Reshaping a minibinder against YcnE

The surface that this binder covers on the putative monooxygenase YcnE is mostly helical, with neighbouring strands and loops, and it mixes nonpolar, polar and charged side chains. The binder is a 64-residue protein with three helices. Every structure and outcome here comes from computational prediction, and none has been measured.

Target sequence: MIKIVAKNTVKEGKKEELLLLIKELVDKSRAEEGNISYDLCEDINDSNVLTFIEEWKDQDAIDKHNATEHFTRLVPKIGALTIAEGSEIRLYTKVL

Starting binder: EEKEKEEIREKIEKVLKELAEFDGDDDSGVEFFFIYFKQIFKYRNKKSLEKMYEDLKEELEERR

Each step mutates the running best, which is initially the starting binder. Mutated positions always belong to the binder, and the residues they contact belong to the target.

1. Q: On helix 2, binder Gly29 grazes target Pro76, Gly79 and Ala80, while Phe33 rests against Phe71, Thr72, Val75 and Pro76. What do Gly29His and Phe33Gln do? A: The variant is far inferior by the score and has no reliable placement on the target. Histidine may crowd a close approach, and polar glutamine may suit the largely nonpolar patch poorly.

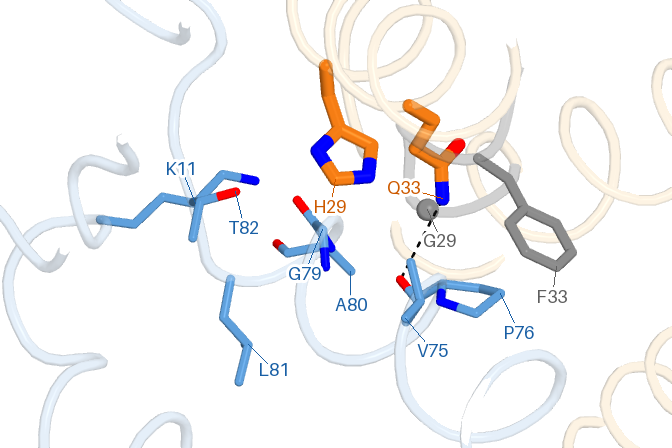
Gly29His and Phe33Gln near target Val75, Pro76 and Gly79, with old side chains gray, new ones orange and target residues blue. The close-ups each come from a single predicted structure, whose polar contacts are dashed; a bond that most other predictions lack is treated as absent in the text.

2. Q: Binder Ser28 only brushes target Lys11 and Ala80, and Phe33 covers the patch around Val75. How do Ser28Glu and Phe33Leu fare? A: They are superior by the score, and both are carried forward. Glu28 forms a salt bridge with Lys11, while Leu33 keeps Val75 and Pro76. Binder Met52 gains contact with Asn66, and binder Arg63 loses its hydrogen bond to the Glu69 backbone. The new charge pair plausibly helps, though neither mutation is tested alone.

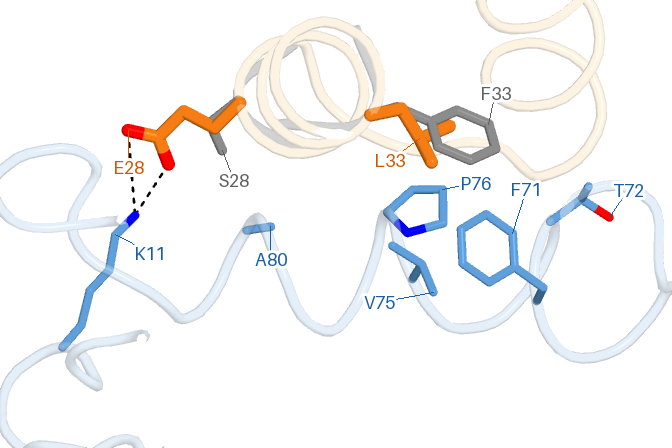
Ser28Glu and Phe33Leu beside target Lys11, Val75 and Pro76.

3. Q: Binder Tyr36 hydrogen-bonds to target Asn66 and lies against it, Phe71 and Ile89, while Phe41 touches Asp63. What follows from Tyr36Ala and Phe41Leu? A: This design is inferior by the score. Ala36 scarcely reaches Ile89 and Leu41 has no lasting contact, although binder Arg44 adds a salt bridge to Asp60. Removing the tyrosine ring probably leaves a gap.

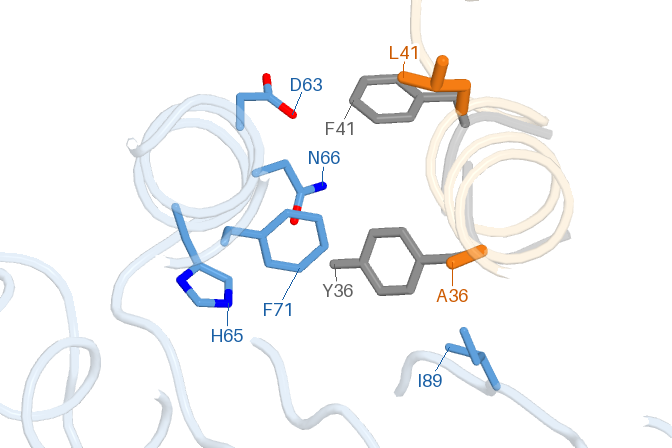
Tyr36Ala and Phe41Leu with target Asp63, Asn66, Phe71 and Ile89.

4. Q: With binder Phe41 against target Asp63 and binder Glu59 against Glu69, what comes of Phe41Tyr and Glu59Tyr? A: The result is about level by the score, so the running best stays. Tyr41 hydrogen-bonds to Asp63 and Asn66, and Tyr59 touches Glu69 and Thr72. These gains may be offset as binder Leu33 leaves Pro76 and binder Arg63 loses its hydrogen bond to Thr72.

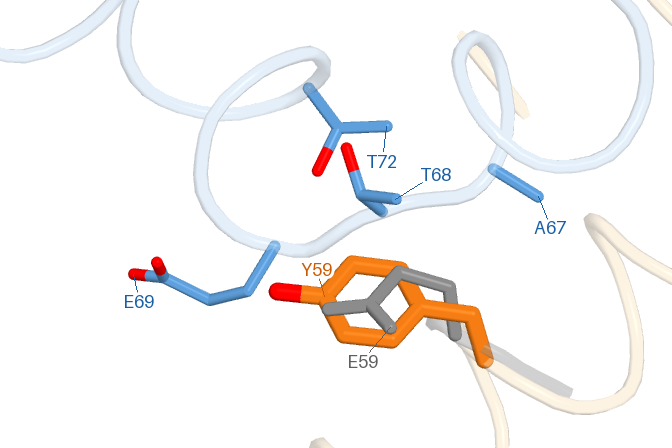
Glu59Tyr near target Glu69 and Thr72.

5. Q: Binder Asp26, in a loop, skims target Ala80, and Leu56 on helix 3 sits against Ala67. What about Asp26Asn with Leu56Phe? A: By the score, the pair is inferior. Asn26 remains peripheral, while Phe56 touches Ala67 and Asn66, and binder Met52 loses Asn66. The larger ring may merely displace a neighbour's contact.

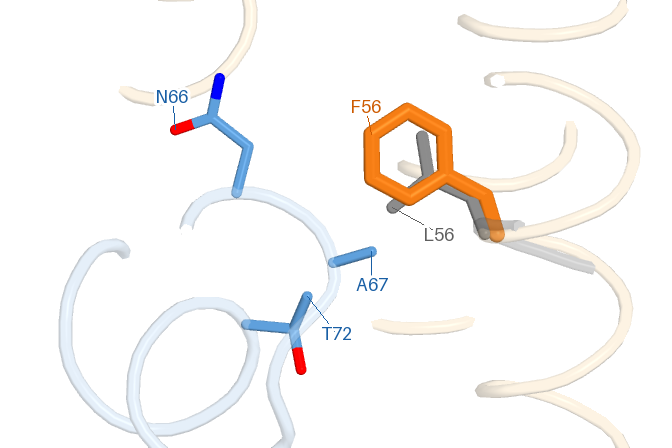
Leu56Phe beside target Asn66, Ala67 and Thr72.

6. Q: Binder Phe32 lies on target Val75 and Gly79, and Asp26 is just within reach of Ala80. What if Asp26Asn accompanies Phe32Met? A: The variant is far inferior by the score. Asn26 makes no steady contact, and Met32 keeps Gly79 but trades Val75 for Ala84. Since Asp26Asn also appears in step 5, the steeper fall suggests that the flat ring matters, perhaps because glycine leaves an open surface for it.

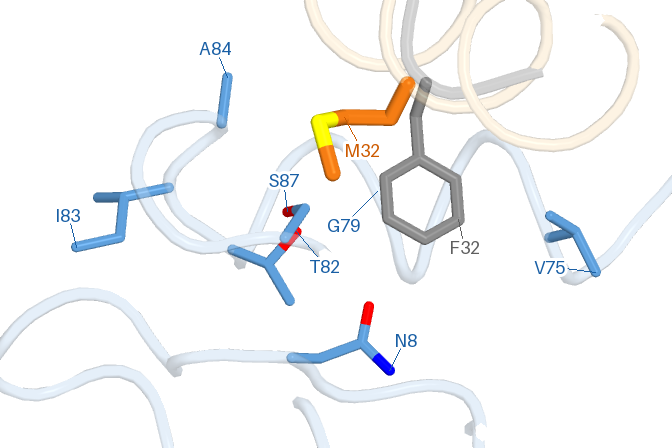
Phe32Met among target Val75, Gly79 and Ala84.

7. Q: Binder Leu19 on helix 1 touches target Thr72, loop residue Asp25 touches Pro76 and pairs with Lys77, and Phe41 meets Asp63. How do Leu19Ile, Asp25Ile and Phe41Ser compare? A: The combination is superior by the score and becomes the running best. Ile25 lies along Pro76 and Lys77, Ile19 only grazes Thr72, and Ser41 has no steady partner. Binder Glu28 gains Ala80, while binder Leu33, Ile40 and Met52 lose their packing against Val75, Leu91 and Asn66, respectively. Covering proline and lysine's hydrocarbon stem may outweigh an exposed salt bridge, but the credit cannot be divided.

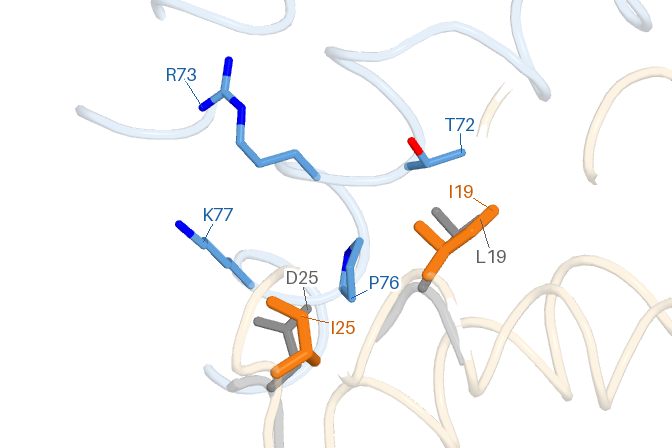
Leu19Ile and Asp25Ile near target Thr72, Pro76 and Lys77.

8. Q: Binder Arg44 touches target Gln59 and forms a salt bridge with Asp63, binder Asp55 brushes Ala67, and binder Arg63 hydrogen-bonds to Thr72. What happens with Arg44Tyr, Asp55Tyr and Arg63Met? A: Together they are far inferior by the score. Tyr44 hydrogen-bonds to Gln59, Asp63 and Asn66, and Tyr55 to Asp60, but Met63 has no stable contact. Binder Asp23 also comes close to the like-charged Glu69. The new hydrogen bonds apparently cannot make up for poorer charge matching on this acidic stretch.

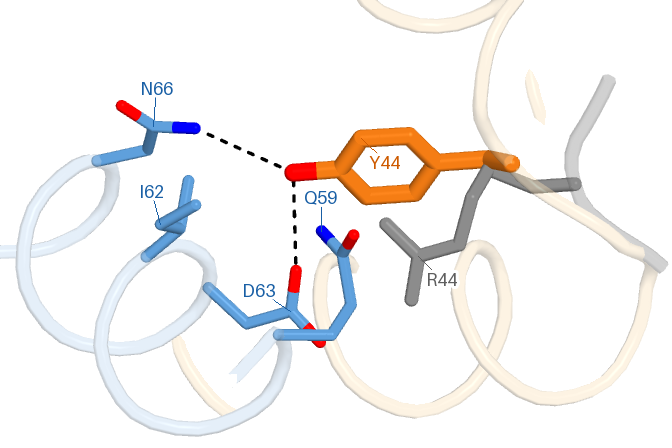
Arg44Tyr with target Gln59, Asp63 and Asn66.

9. Q: Binder Tyr36 and Phe37 both press against target Asn66 and Phe71, and the tyrosine also reaches Ile89. Where do Tyr36Asp and Phe37Met lead? A: The design is far inferior by the score, and its position on the target is uncertain. Losing both rings while putting a charge beside nonpolar residues probably disrupts the centre of the interface.

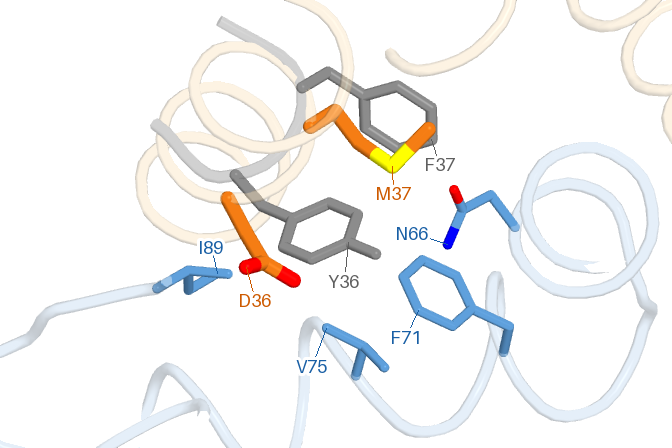
Tyr36Asp and Phe37Met near target Asn66, Phe71 and Ile89.

10. Q: Binder Glu28 pairs with target Lys11 and touches Ala80, while Leu33 meets Pro76. What is the effect of Glu28Gln and Leu33Val? A: By the score, this variant is far inferior. Gln28 hydrogen-bonds to Lys11 and the Thr82 backbone, and Val33 touches Val75 and Pro76, but binder Phe37 loses Asn66 and Phe71. The missing charge, the shifted packing or valine's low helix preference could each contribute.

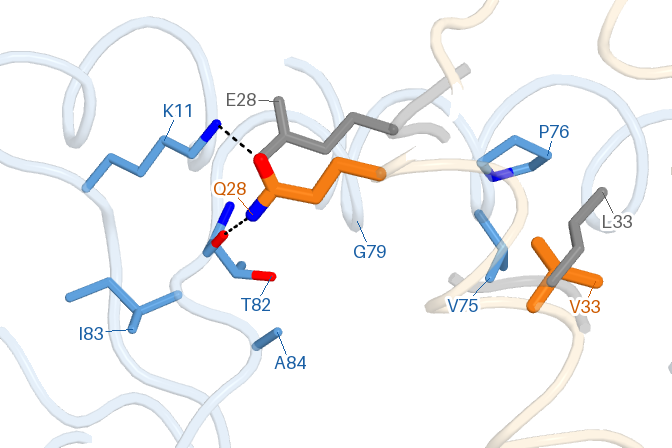
Glu28Gln and Leu33Val beside target Lys11, Val75, Pro76 and Thr82.

11. Q: Starting again from binder Glu28 on target Lys11 and Leu33 on Pro76, what do Glu28Ser and Leu33Tyr yield? A: The outcome is far inferior by the score. Tyr33 reaches Phe71 and Pro76, and binder Gln39 gains a hydrogen bond to the Ile89 backbone, but Ser28 hardly meets Lys11. The lost salt bridge, shared with step 10, is a plausible cause.

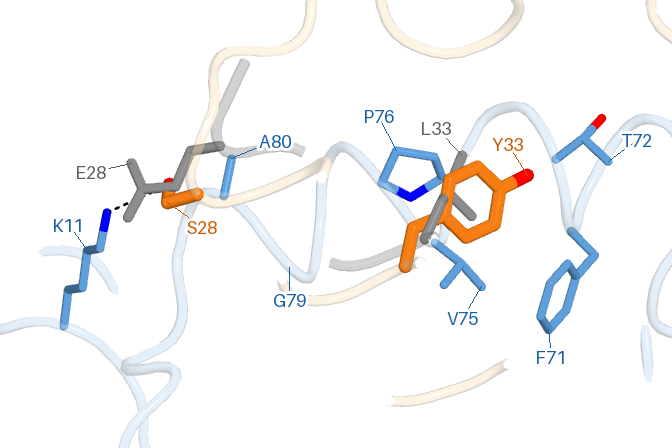
Glu28Ser and Leu33Tyr with target Lys11, Phe71 and Pro76.

12. Q: Binder Tyr36 sits among target Asn66, Phe71 and Ile89, and binder Glu59 touches Glu69. How does the design respond to Tyr36Arg and Glu59Met? A: It is far inferior by the score, with no dependable bound arrangement. Charged, flexible arginine is probably a poor substitute for a ring beside Phe71 and Ile89, although Glu59Met may contribute.

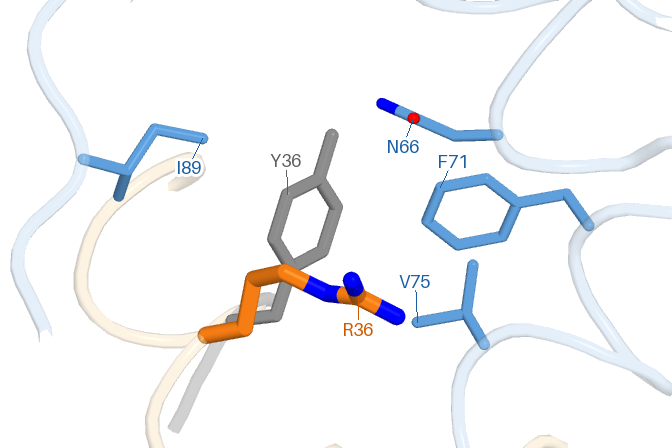
Tyr36Arg, overlaid on the earlier design's pose, near target Asn66, Phe71 and Ile89.

13. Q: Binder Phe32 covers target Val75 and Gly79, and Tyr36 hydrogen-bonds to Asn66. What results from Phe32Trp and Tyr36Phe? A: Although both positions stay aromatic, the pair is far inferior by the score, and the complex cannot be modelled with confidence. Tryptophan may be too bulky, the tyrosine hydroxyl may be needed, or both.

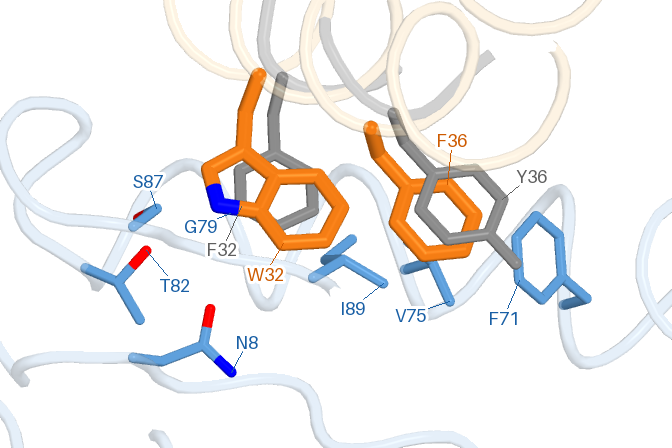
Phe32Trp and Tyr36Phe among target Phe71, Val75, Gly79 and Ile89.

14. Q: Binder Glu28 engages target Lys11 and Ala80, a turn away from Phe32 on Val75 and Gly79. How do Glu28Asp and Phe32Leu perform? A: They prove far inferior by the score. Asp28 keeps the salt bridge but not Ala80, and Leu32 keeps Gly79 but not Val75. With the charge pair intact, reduced packing is the likelier explanation, echoing the loss of Val75 in step 6.

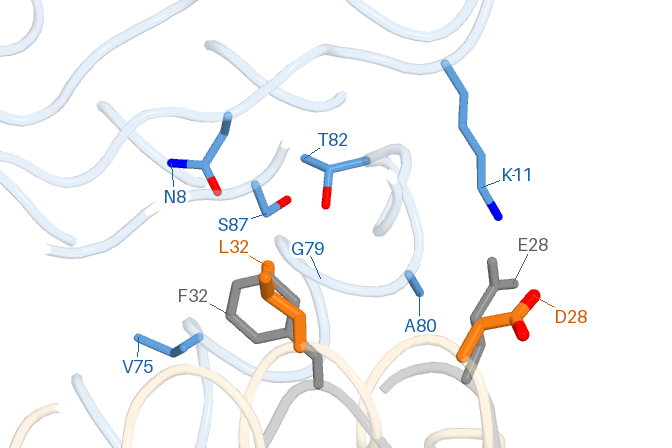
Glu28Asp and Phe32Leu near target Lys11, Val75, Gly79 and Ala80.

15. Q: On helix 3, binder Lys51 forms a salt bridge with target Asp60, Leu56 rests on Ala67, and Arg63 hydrogen-bonds to Thr72. What do Lys51Arg, Leu56Arg and Arg63Tyr bring? A: The variant is far inferior by the score. No trustworthy pose emerges, so contacts cannot explain the result, though a long charged side chain may fit badly against Ala67.

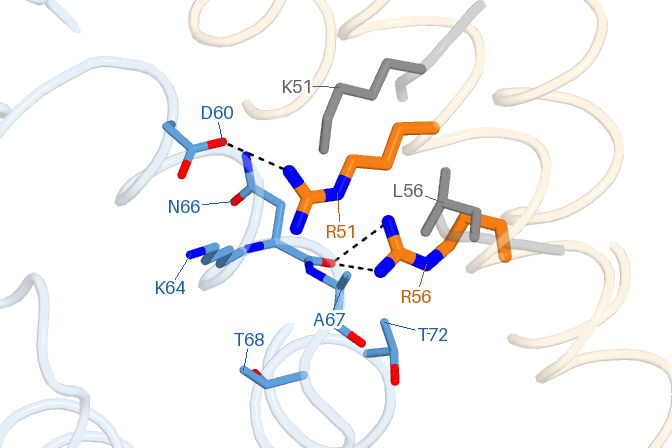
Lys51Arg and Leu56Arg beside target Asp60, Lys64 and Ala67.

16. Q: Binder Glu1 has no regular partner, Arg44 engages target Gln59 and Asp63, and binder Glu59 touches Glu69. What of Glu1Ser, Arg44Met and Glu59Val? A: This set is far inferior by the score. Ser1 stays free, Met44 touches Asp63 without a salt bridge, and Val59 skims Ala67 and Thr72. Despite gains elsewhere, binder Phe37 loses Asn66 and Phe71, suggesting that changes at the rim can unsettle the centre.

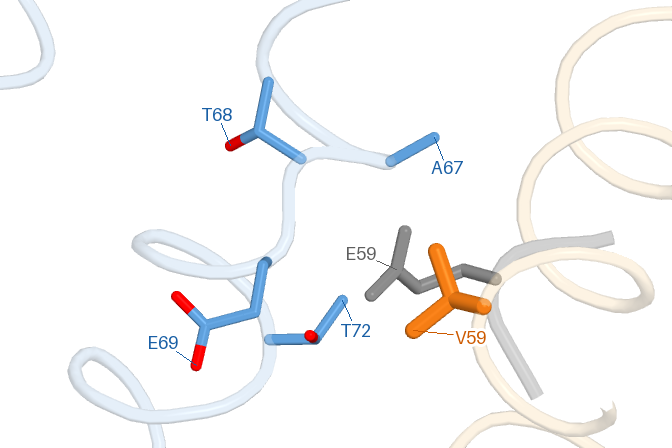
Glu59Val with target Ala67, Glu69 and Thr72.

17. Q: Binder Ile40 lightly touches target Asn66, as binder Met52 does Asp63. How do Ile40Met and Met52Thr turn out? A: The design is superior by the score, and both mutations are kept. Met40 reaches Leu91 on a target strand, Thr52 remains marginal, and binder Arg44 adds a salt bridge to Asp60. Methionine's longer nonpolar reach may help, though its effect is not isolated.

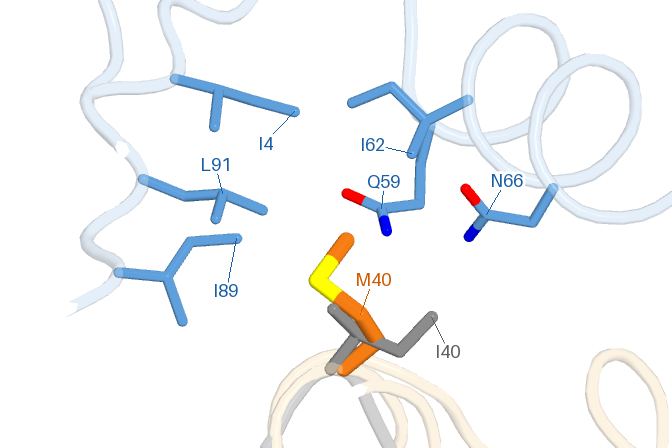
Ile40Met among target Ile4, Ile62, Ile89 and Leu91.

18. Q: Binder Phe32 lies against target Val75 and Gly79, and Phe37 against Asn66 and Phe71. What changes with Phe32Tyr and Phe37Tyr? A: By the score, the result is far inferior. Both rings keep their partners, Tyr32 hydrogen-bonds to Asn8 and Tyr37 to the Asn66 backbone, while binder Arg44 loses Asp60. The contacts hardly explain so large a fall, but removing hydroxyls from water may cost more than these bonds return.

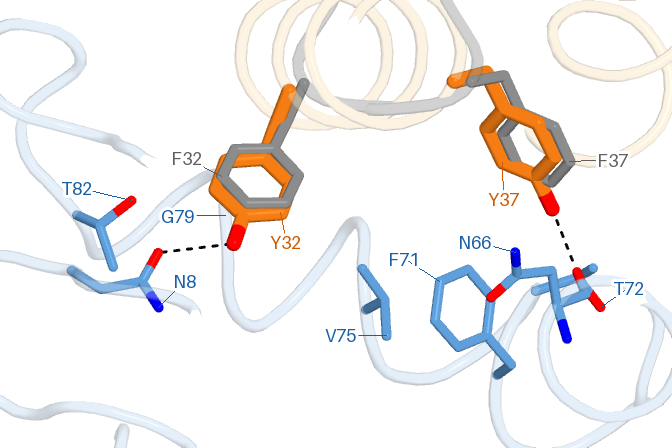
Phe32Tyr and Phe37Tyr near target Asn8, Asn66, Phe71 and Val75.

19. Q: Binder Asp23 touches target Arg73, Phe32 covers Val75 and Gly79, and binder Glu59 meets Glu69. What do Asp23Ser, Phe32His and Glu59Met produce? A: Their combination is far inferior by the score. Ser23 has no lasting contact, His32 retains only Gly79, Met59 moves to Thr72, and binder Arg44 loses Asp60. A smaller, more polar ring that misses Val75 is probably part of the cause.

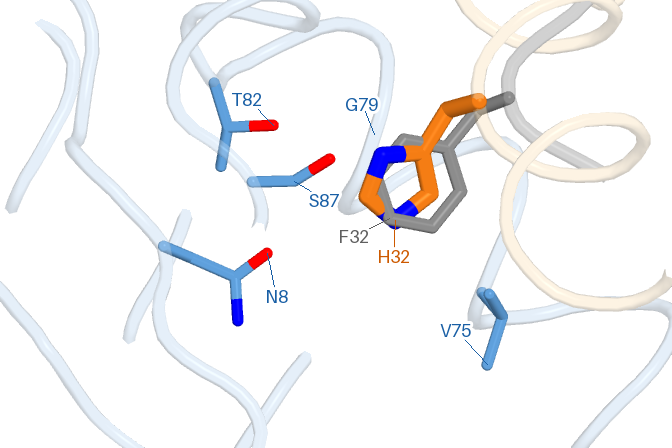
Phe32His beside target Asn8, Val75 and Gly79.

The overall best is the design from step 17, which carries Leu19Ile, Asp25Ile, Ser28Glu, Phe33Leu, Ile40Met, Phe41Ser and Met52Thr. It is far superior to the start by the score, and its interface is predicted with confidence.

Final binder: EEKEKEEIREKIEKVLKEIAEFDGIDDEGVEFLFIYFKQMSKYRNKKSLEKTYEDLKEELEERR

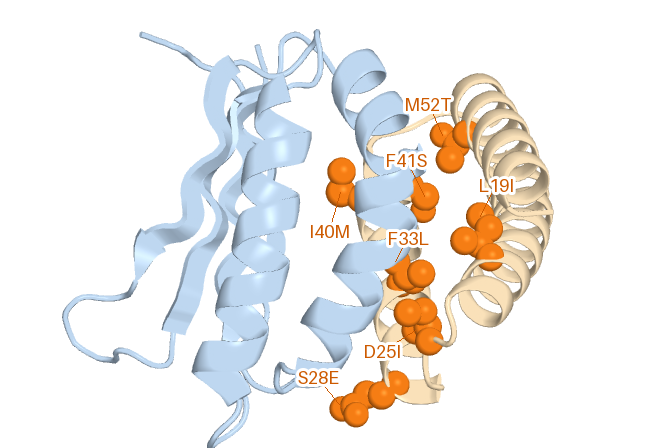
The final complex, with the target pale blue, the binder pale orange and side chains that differ from the start as orange spheres.

Against YcnE, the predictions favor an aromatic centre on binder helix 2: Phe32 on target Val75 and Gly79, Tyr36 and Phe37 on Asn66 and Phe71, and a hydrogen bond from Tyr36 to Asn66. Around it they favor nonpolar side chains, with binder Ile25 and Leu33 on Pro76, Met40 reaching Leu91, and Leu56 on Ala67. At the edges they favor complementary charge, with binder Glu28 facing target Lys11 and binder Arg44 facing Asp60 and Asp63. Binder position 41 needs no ring.

The predictions disfavor small or charged residues at binder position 36, every replacement tried for Phe32, and loss of charge at positions 28 and 44. Extra hydrogen bonds are no guarantee of better predicted binding. Because every step combines mutations, these preferences are inferences from patterns across the variants.